# Designing a minibinder for TeaD

The target is the TRAP-T-associated universal stress protein TeaD, from Eubacteriales.

Target sequence: MYKKALIALDGSAPSFRAVEAAIKMTGSIGEISLIYVVNLPHVNAPADGQIMDFFPPQYYKELTKTAQEVLDKAEQMLAPYHKTTKIIESGPPAETILHIAEKDHYDLIIMGSRGLNSIQKLFLGSVSNKVLSLAQPAVLLVK

Starting binder sequence: SKLLEILEKKVEEVNKNENITATAEVKEIKSDDKEKIKITVTATNKKTGSTVRMSMEADREDERKIEFAASFLLYLILDMLEKQ

Computed backbone of the complex, before any changes:
Amino acid sequence: MYKKALIALDGSAPSFRAVEAAIKMTGSIGEISLIYVVNLPHVNAPADGQIMDFFPPQYYKELTKTAQEVLDKAEQMLAPYHKTTKIIESGPPAETILHIAEKDHYDLIIMGSRGLNSIQKLFLGSVSNKVLSLAQPAVLLVK
Amino acid sequence: SKLLEILEKKVEEVNKNENITATAEVKEIKSDDKEKIKITVTATNKKTGSTVRMSMEADREDERKIEFAASFLLYLILDMLEKQ
């Protein structure tokens, strides 16, 4: 029995297959959180201008649009089986996933794996490889 | 403080919706000898049980960015919850 699982999503097919794997395990998981790590651009705000004038709310909504769509879809898939918490964070993906898993005491990380080149089954994506190598909790990689 | 008043007012506006429970936290963080804050907003749709959490960091000295971050996080969370 896992108490708290973190499912990492990037909108790829393997990340949604990670959601499907979690559905198969809902009876074995206490809490489920969904995380999408965004890359927010660095921009210089005007010295005397309000941040709202330079960055209207619609701008930030568009920056997170993919994260919202991916997380909403994953939540819909899990809704018949489990309530979920949706998390949007910015930063380097692997490091952010590892930090949140440690900070919030997740005991399972579920994420899609990625193959590379002609030997795709033998290689993981850079994010999943780093998470697998450095995570303290159990990691389930889904092809 | 002024930041807490801004957050409390915005959370109160969100909580006027009978189907939403929202909270906000502010934590002070020291990084590279600079004081930063992390604003975290969590909201739950009472009808569906769906919960969204978002956070944003800002330099403590940038009061305009802090006010924007609070408003922006609440706006995004409401938008995500209302789709349900």

All structures here are computed rather than measured, so read every effect on binding as a prediction.

## The strand pairing

Q: What does V52R, in the binder's third strand, do to the starting design?

A: Predicted binding is reduced. V52 rests against target K86, whereas the arginine design cannot be placed reliably. A long, positive side chain beside that lysine is a plausible cause.

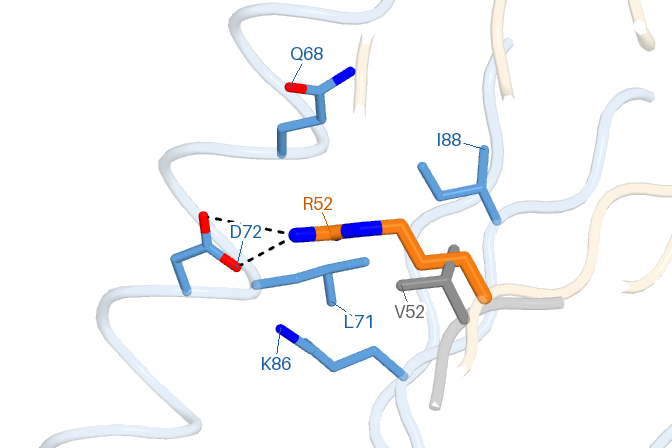
V52R near target K86 and I88, with the old side chain gray, the new one orange and target residues blue. In every panel, a dashed line is a polar contact in that particular model; some don't hold up in repeat predictions, and the text doesn't count them.

Q: How does R53D, at the next position, fare?

A: The modelled interface deteriorates. R53 pairs its backbone with target K86 and forms a salt bridge with target D104. Aspartate would bring like charges together, and its design has no dependable binding position.

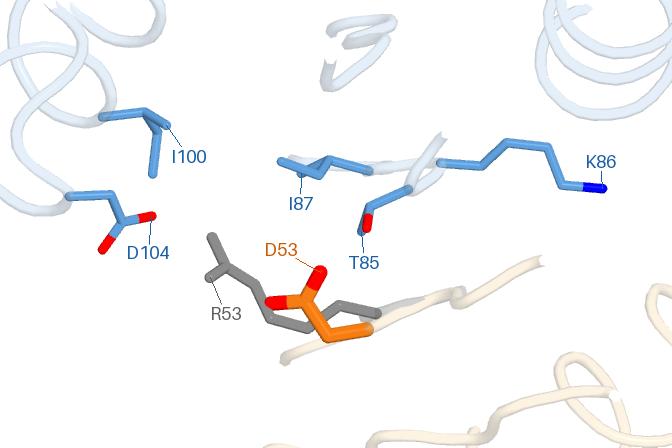
R53D, laid onto the earlier design's pose, near target K86 and D104.

Q: What about R53Y?

A: This change is computed to be unfavorable. Tyrosine cannot reproduce the salt bridge to target D104, and its ring may fit poorly here, though the placement is too uncertain to tell.

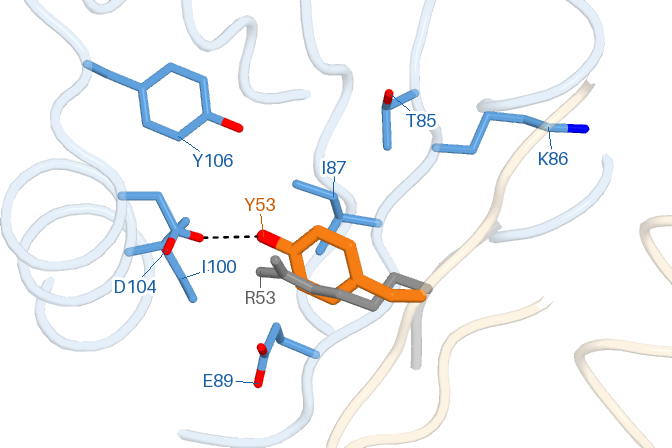
R53Y near target I87, I100 and D104.

Q: And R53I?

A: Predicted binding is essentially unchanged, although this pose is also uncertain. Isoleucine gives up the salt bridge too, so that loss alone cannot explain the previous two results. Its preference for strands may compensate. The starting design remains the reference, the best so far.

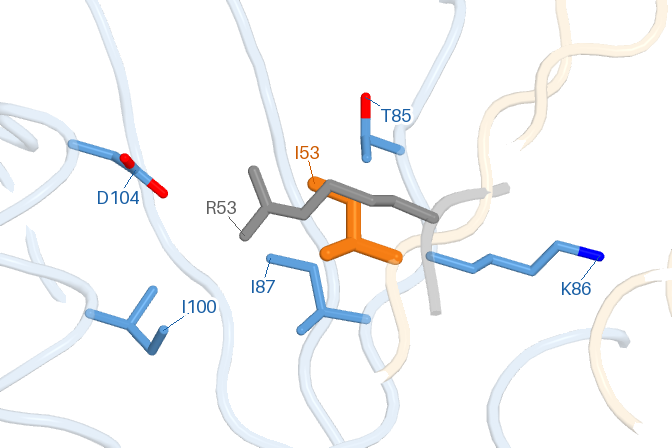
R53I near target I87, I100 and D104.

## The second helix and its neighbouring strand

Q: What follows from combining V52E with F68R and F72N in the binder's second helix?

A: The modelled interface deteriorates. In the reference, V52 touches target K86, both phenylalanines lie against target Y60, and F68 also reaches target I51. The new design finds no trustworthy pose. Losing nonpolar surface may be responsible, but no single change can be blamed.

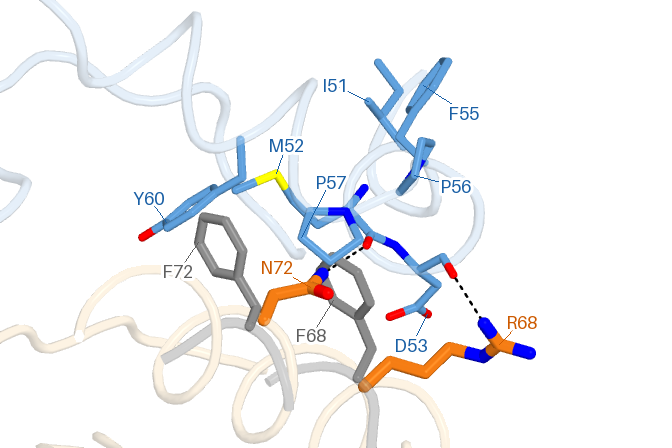
F68R and F72N near target I51, P57 and Y60.

Q: How does M54Y, in the third strand, compare?

A: Predicted binding stays about the same. Tyrosine sits against target I88 just as methionine does, suggesting that either large, mostly nonpolar side chain can serve. The reference keeps M54.

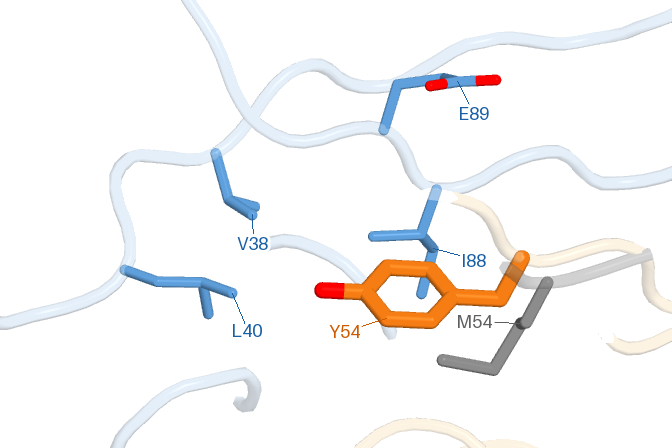
M54Y near target L40 and I88.

Q: What is the effect of D79E, in the second helix?

A: It is computed to be favorable, and this design becomes the reference. Both acids form a salt bridge with target K61, so the contacts alone do not explain the gain. Glutamate's longer reach and greater liking for helices may help.

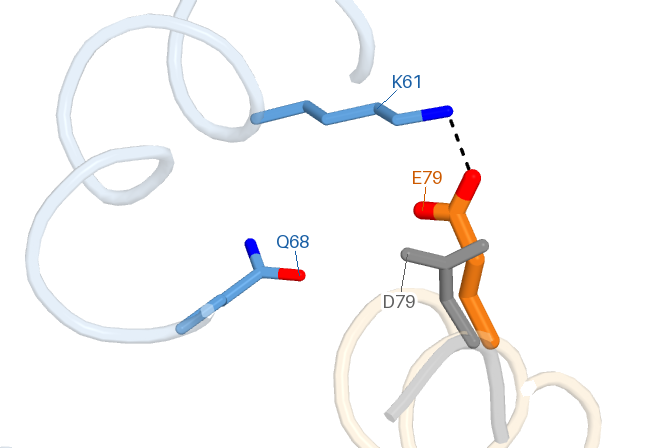
D79E near target K61 and Q68.

Q: What happens with L76R, one helical turn away?

A: The modelled interface improves greatly. Leucine simply leans on target K61. Arginine keeps that contact and adds hydrogen bonds to target T64 and Q68, so its long stem and polar tip appear well matched to this helix face.

Elsewhere, binder S50 gains a hydrogen bond to target K86, while binder M80 loses touch with that lysine. Binder F68 and F72 reach target P57 and K61, respectively. The reference now carries D79E and L76R.

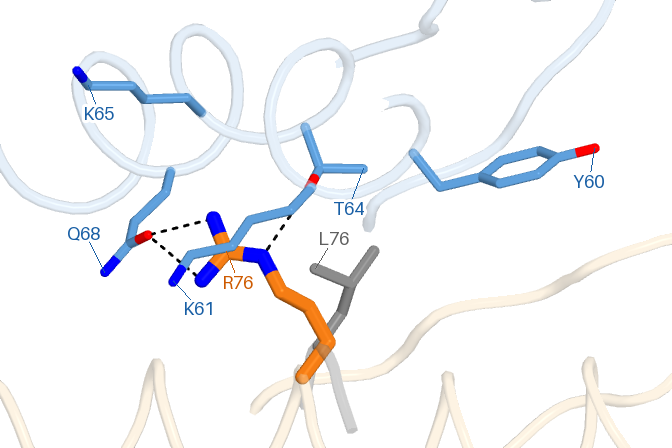
L76R near target K61, T64 and Q68.

## Across the sheet and helix

Q: How do the strand changes S31E, T51I and M56F fare together?

A: Predicted binding is sharply reduced. In the reference, S31 has no lasting target contact, T51 touches target T85 and pairs its backbone with target K86, and M56 meets target Y60. The new design lacks a reliable pose, leaving the cause unresolved.

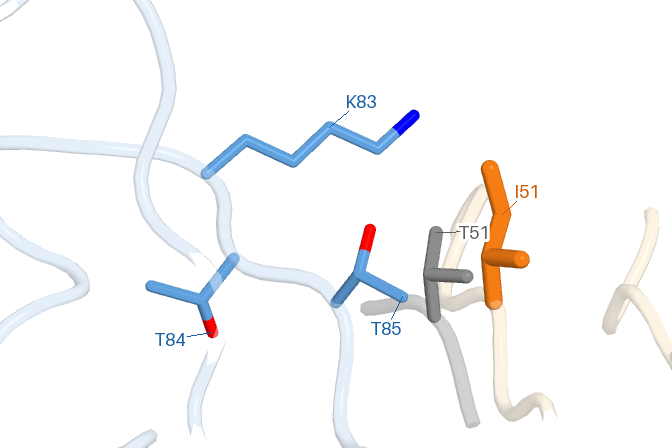
T51I near target K83, T84 and T85.

Q: What if S31E and T51I are joined by E57H instead?

A: The combination is computed to be strongly unfavorable. I51 keeps threonine's contacts, E31 makes none, and H57 only grazes target S90, where glutamate had no steady partner. Binder S50 loses its hydrogen bond to target K86, and binder K83 its salt bridge to target D72. These shifts do not single out a culprit.

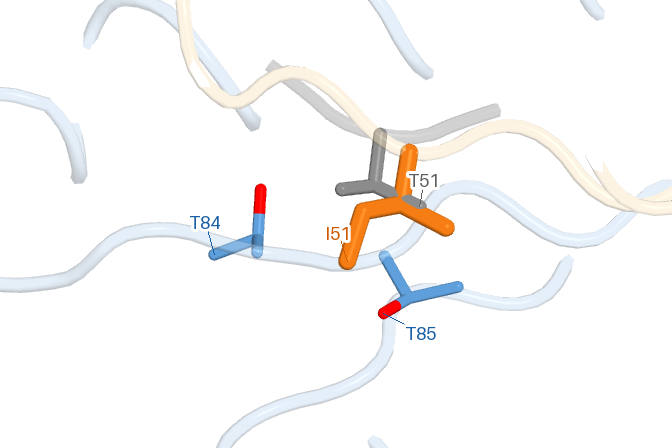
T51I near target T84 and T85.

Q: What comes of K38Y, in the second strand, with K65L and A69M in the second helix?

A: The modelled interface deteriorates. Binder K38 and K65 give up salt bridges to target E89 and D53, respectively, and binder F68 leaves target Y60. L65 instead nestles against target V43, N44, A45 and F55, while M69 reaches target V43 and F55, which alanine does not. The added packing seems insufficient to repay the losses.

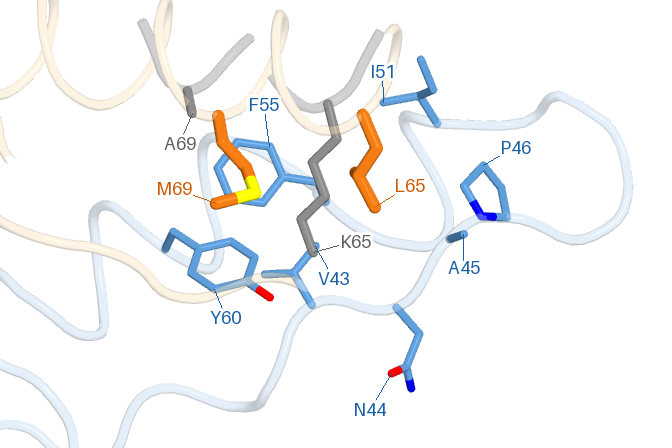
K65L and A69M near target V43, A45 and F55.

Q: How does K38Y do alongside S31E and the loop change D59P?

A: Predicted binding is roughly unchanged, and the reference stays. Y38 replaces the salt bridge to target E89 with a hydrogen bond, while binder positions 31 and 59 have no steady partners before or after. Binder K27 no longer lies near the like charge of target K103, which might offset the lost bridge.

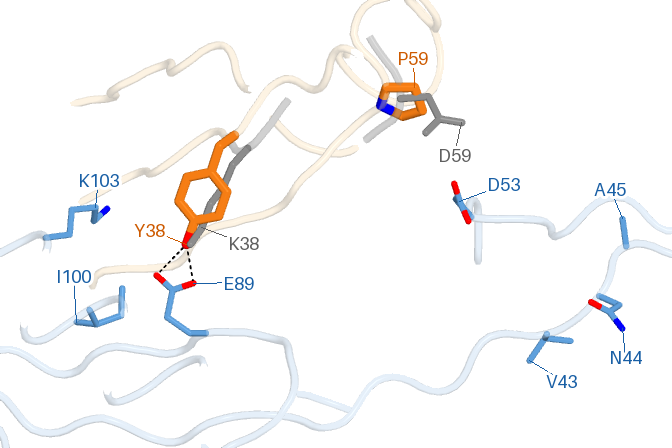
K38Y and D59P, with target V43, E89 and K103.

Q: What does S50K do in the third strand?

A: Predicted binding is greatly reduced. The small serine forms hydrogen bonds with target E75 and K86, whereas the lysine design has no well-defined pose. Lysine could in principle pair with E75, but may be too long for the space or be repelled by K86.

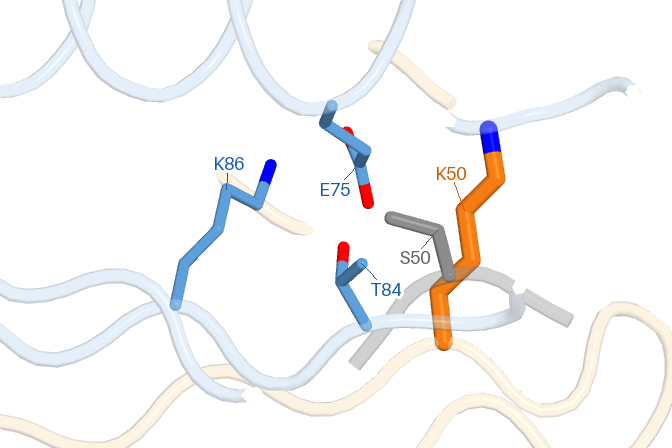
S50K near target E75, T84 and K86.

Q: How does V52R fare with the helix changes F72L and K83Y?

A: The modelled interface deteriorates severely, and the binder's placement becomes uncertain. The changes disturb binder V52 against target K86, binder F72 against target Y60 and K61, and binder K83's salt bridge to target D72. V52R is unfavorable alone in the starting design, so it may contribute, but the shares cannot be separated.

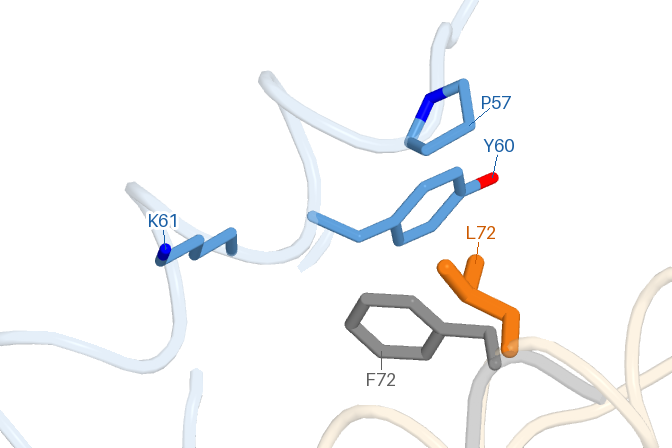
F72L, laid onto the earlier design's pose, near target P57, Y60 and K61.

## The target's H42 loop and surrounding contacts

Q: What results from S31E and E57H together with S71D in the second helix?

A: Predicted binding is improved, and all three changes enter the reference. Unlike the unengaged glutamate, H57 lies against target H42 and makes a backbone hydrogen bond to target V43. Binder K36 and D59 also engage H42, and binder E25 gains a salt bridge to target K103. These gains seem to outweigh losing the links from binder S50 to target K86 and binder K83 to target D72.

Positions 31 and 71 make no steady contact before or after, and no change can take sole credit. The same S31E and E57H pair does poorly with T51I, which casts suspicion on that isoleucine, though S71D also differs.

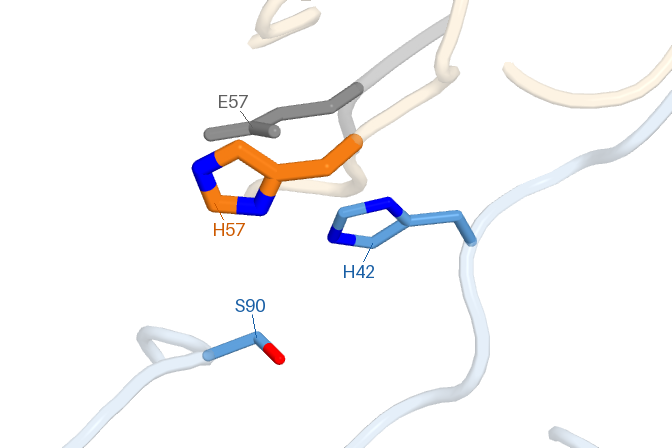
E57H near target H42 and S90.

Q: What is the effect of L73D, in the second helix?

A: It is computed to be highly unfavorable. L73 has no steady target contact, yet the aspartate design cannot be positioned with confidence. The leucine may support the binder's own core, where a charge would be disruptive.

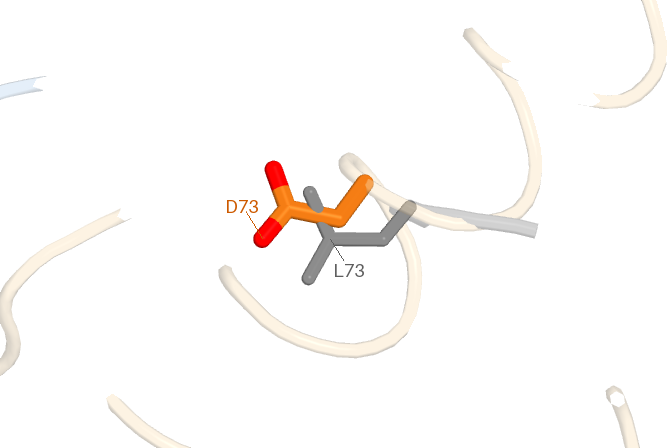
L73D, with no target residue close enough to be drawn.

Q: How does a design with M56F, K65L and the reversion E79D compare?

A: Predicted binding falls steeply. M56 touches target V43 and Y60, whereas F56 meets target F55 instead. Binder K65, which in this reference lies along target V43, N44 and A45, keeps only V43 as leucine. D79 retains the salt bridge to target K61.

Binder K36 and H57 both lose their packing against target H42, and binder E25 its bridge to target K103. The loop appears to rearrange, though the responsible change is not isolated.

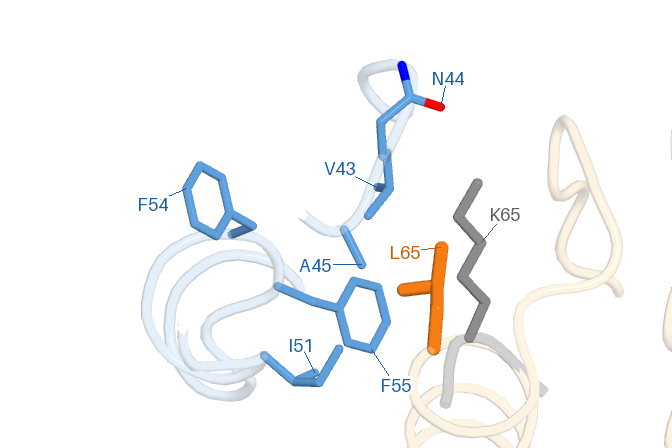
K65L near target V43, N44, A45 and F55.

Q: What happens with M56Q, F68Y and F72Q?

A: The modelled interface deteriorates markedly. Q56 only brushes target V43 and Y60, where methionine packs. Y68 exchanges target V43, P57 and Y60 for I51, M52 and a hydrogen bond to the F55 backbone. Q72 keeps target P57 and Y60 but loses K61, and binder D59 lets go of target H42. Together, these more polar side chains probably suit the largely hydrophobic patch less well.

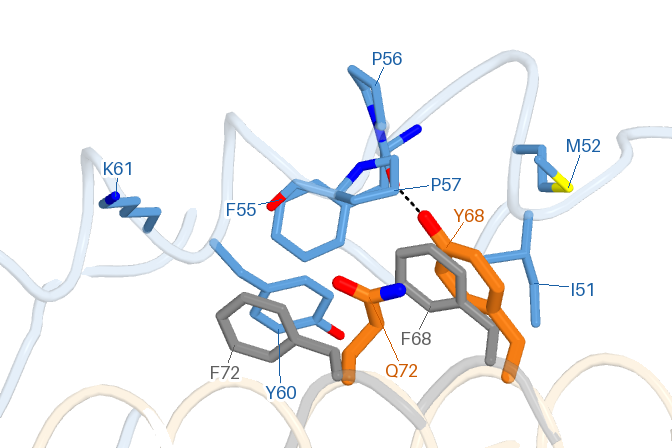
F68Y and F72Q near target F55, P57 and Y60.

Q: What does K38Y do by itself?

A: Predicted binding is much reduced. K38 forms a salt bridge with target E89, despite lying near target K103, while tyrosine only skims target E89 and S90. Binder K36 also loses target H42, and binder F72 loses target P57. The earlier neutral combination gives Y38 a hydrogen bond to E89, so its effect may depend on its surroundings.

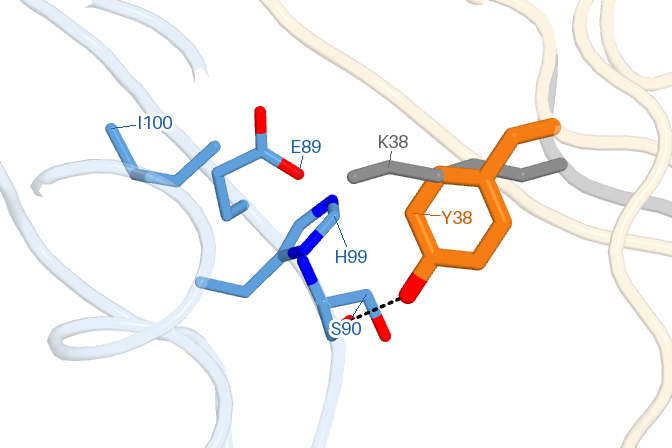
K38Y near target E89, S90, H99 and I100.

## What TeaD wants from a binder

The best design carries S31E, E57H, S71D, L76R and D79E. Its predicted binding is greatly improved over the start, and its interface is modelled with confidence.

Final binder sequence: SKLLEILEKKVEEVNKNENITATAEVKEIKEDDKEKIKITVTATNKKTGSTVRMSMHADREDERKIEFAADFLLYRILEMLEKQ

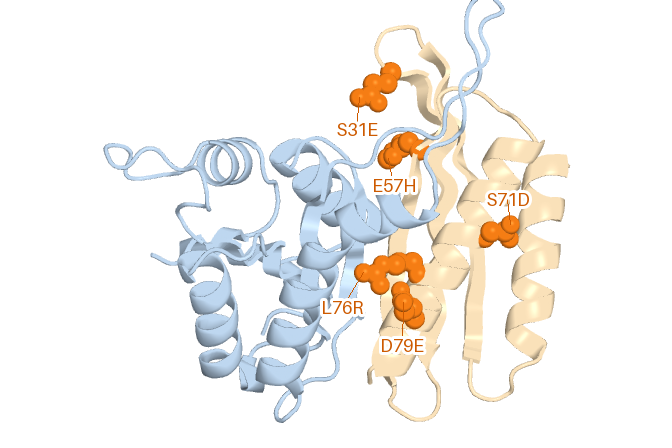
The final complex, with the target pale blue, the binder pale orange and side chains that differ from the start as orange spheres.

The predictions favor a binder strand paired with the backbone of target K86 and I88. Along it, they favor small, polar S50, then T51 and compact V52, with a large nonpolar residue at 54. Binder R53 bridges target E89 and D104, although isoleucine fares similarly in the starting design. Positive binder K38 complements target E89.

Against the target's helix, the predictions favor long polar side chains: binder R76 for T64 and Q68, and binder E79 for K61. Hydrophobic binder M56, F68 and F72 together cover target V43, P57 and Y60. Binder H57 and K65 meet the target's H42 loop, though their support comes only from combined changes.

On the binder, the predictions argue against lysine at 50, arginine at 52, aspartate or tyrosine at 53, and tyrosine alone at 38. They also disfavor making the hydrophobic patch more polar as a whole, or putting aspartate at 73, even though that position has no steady contact with TeaD.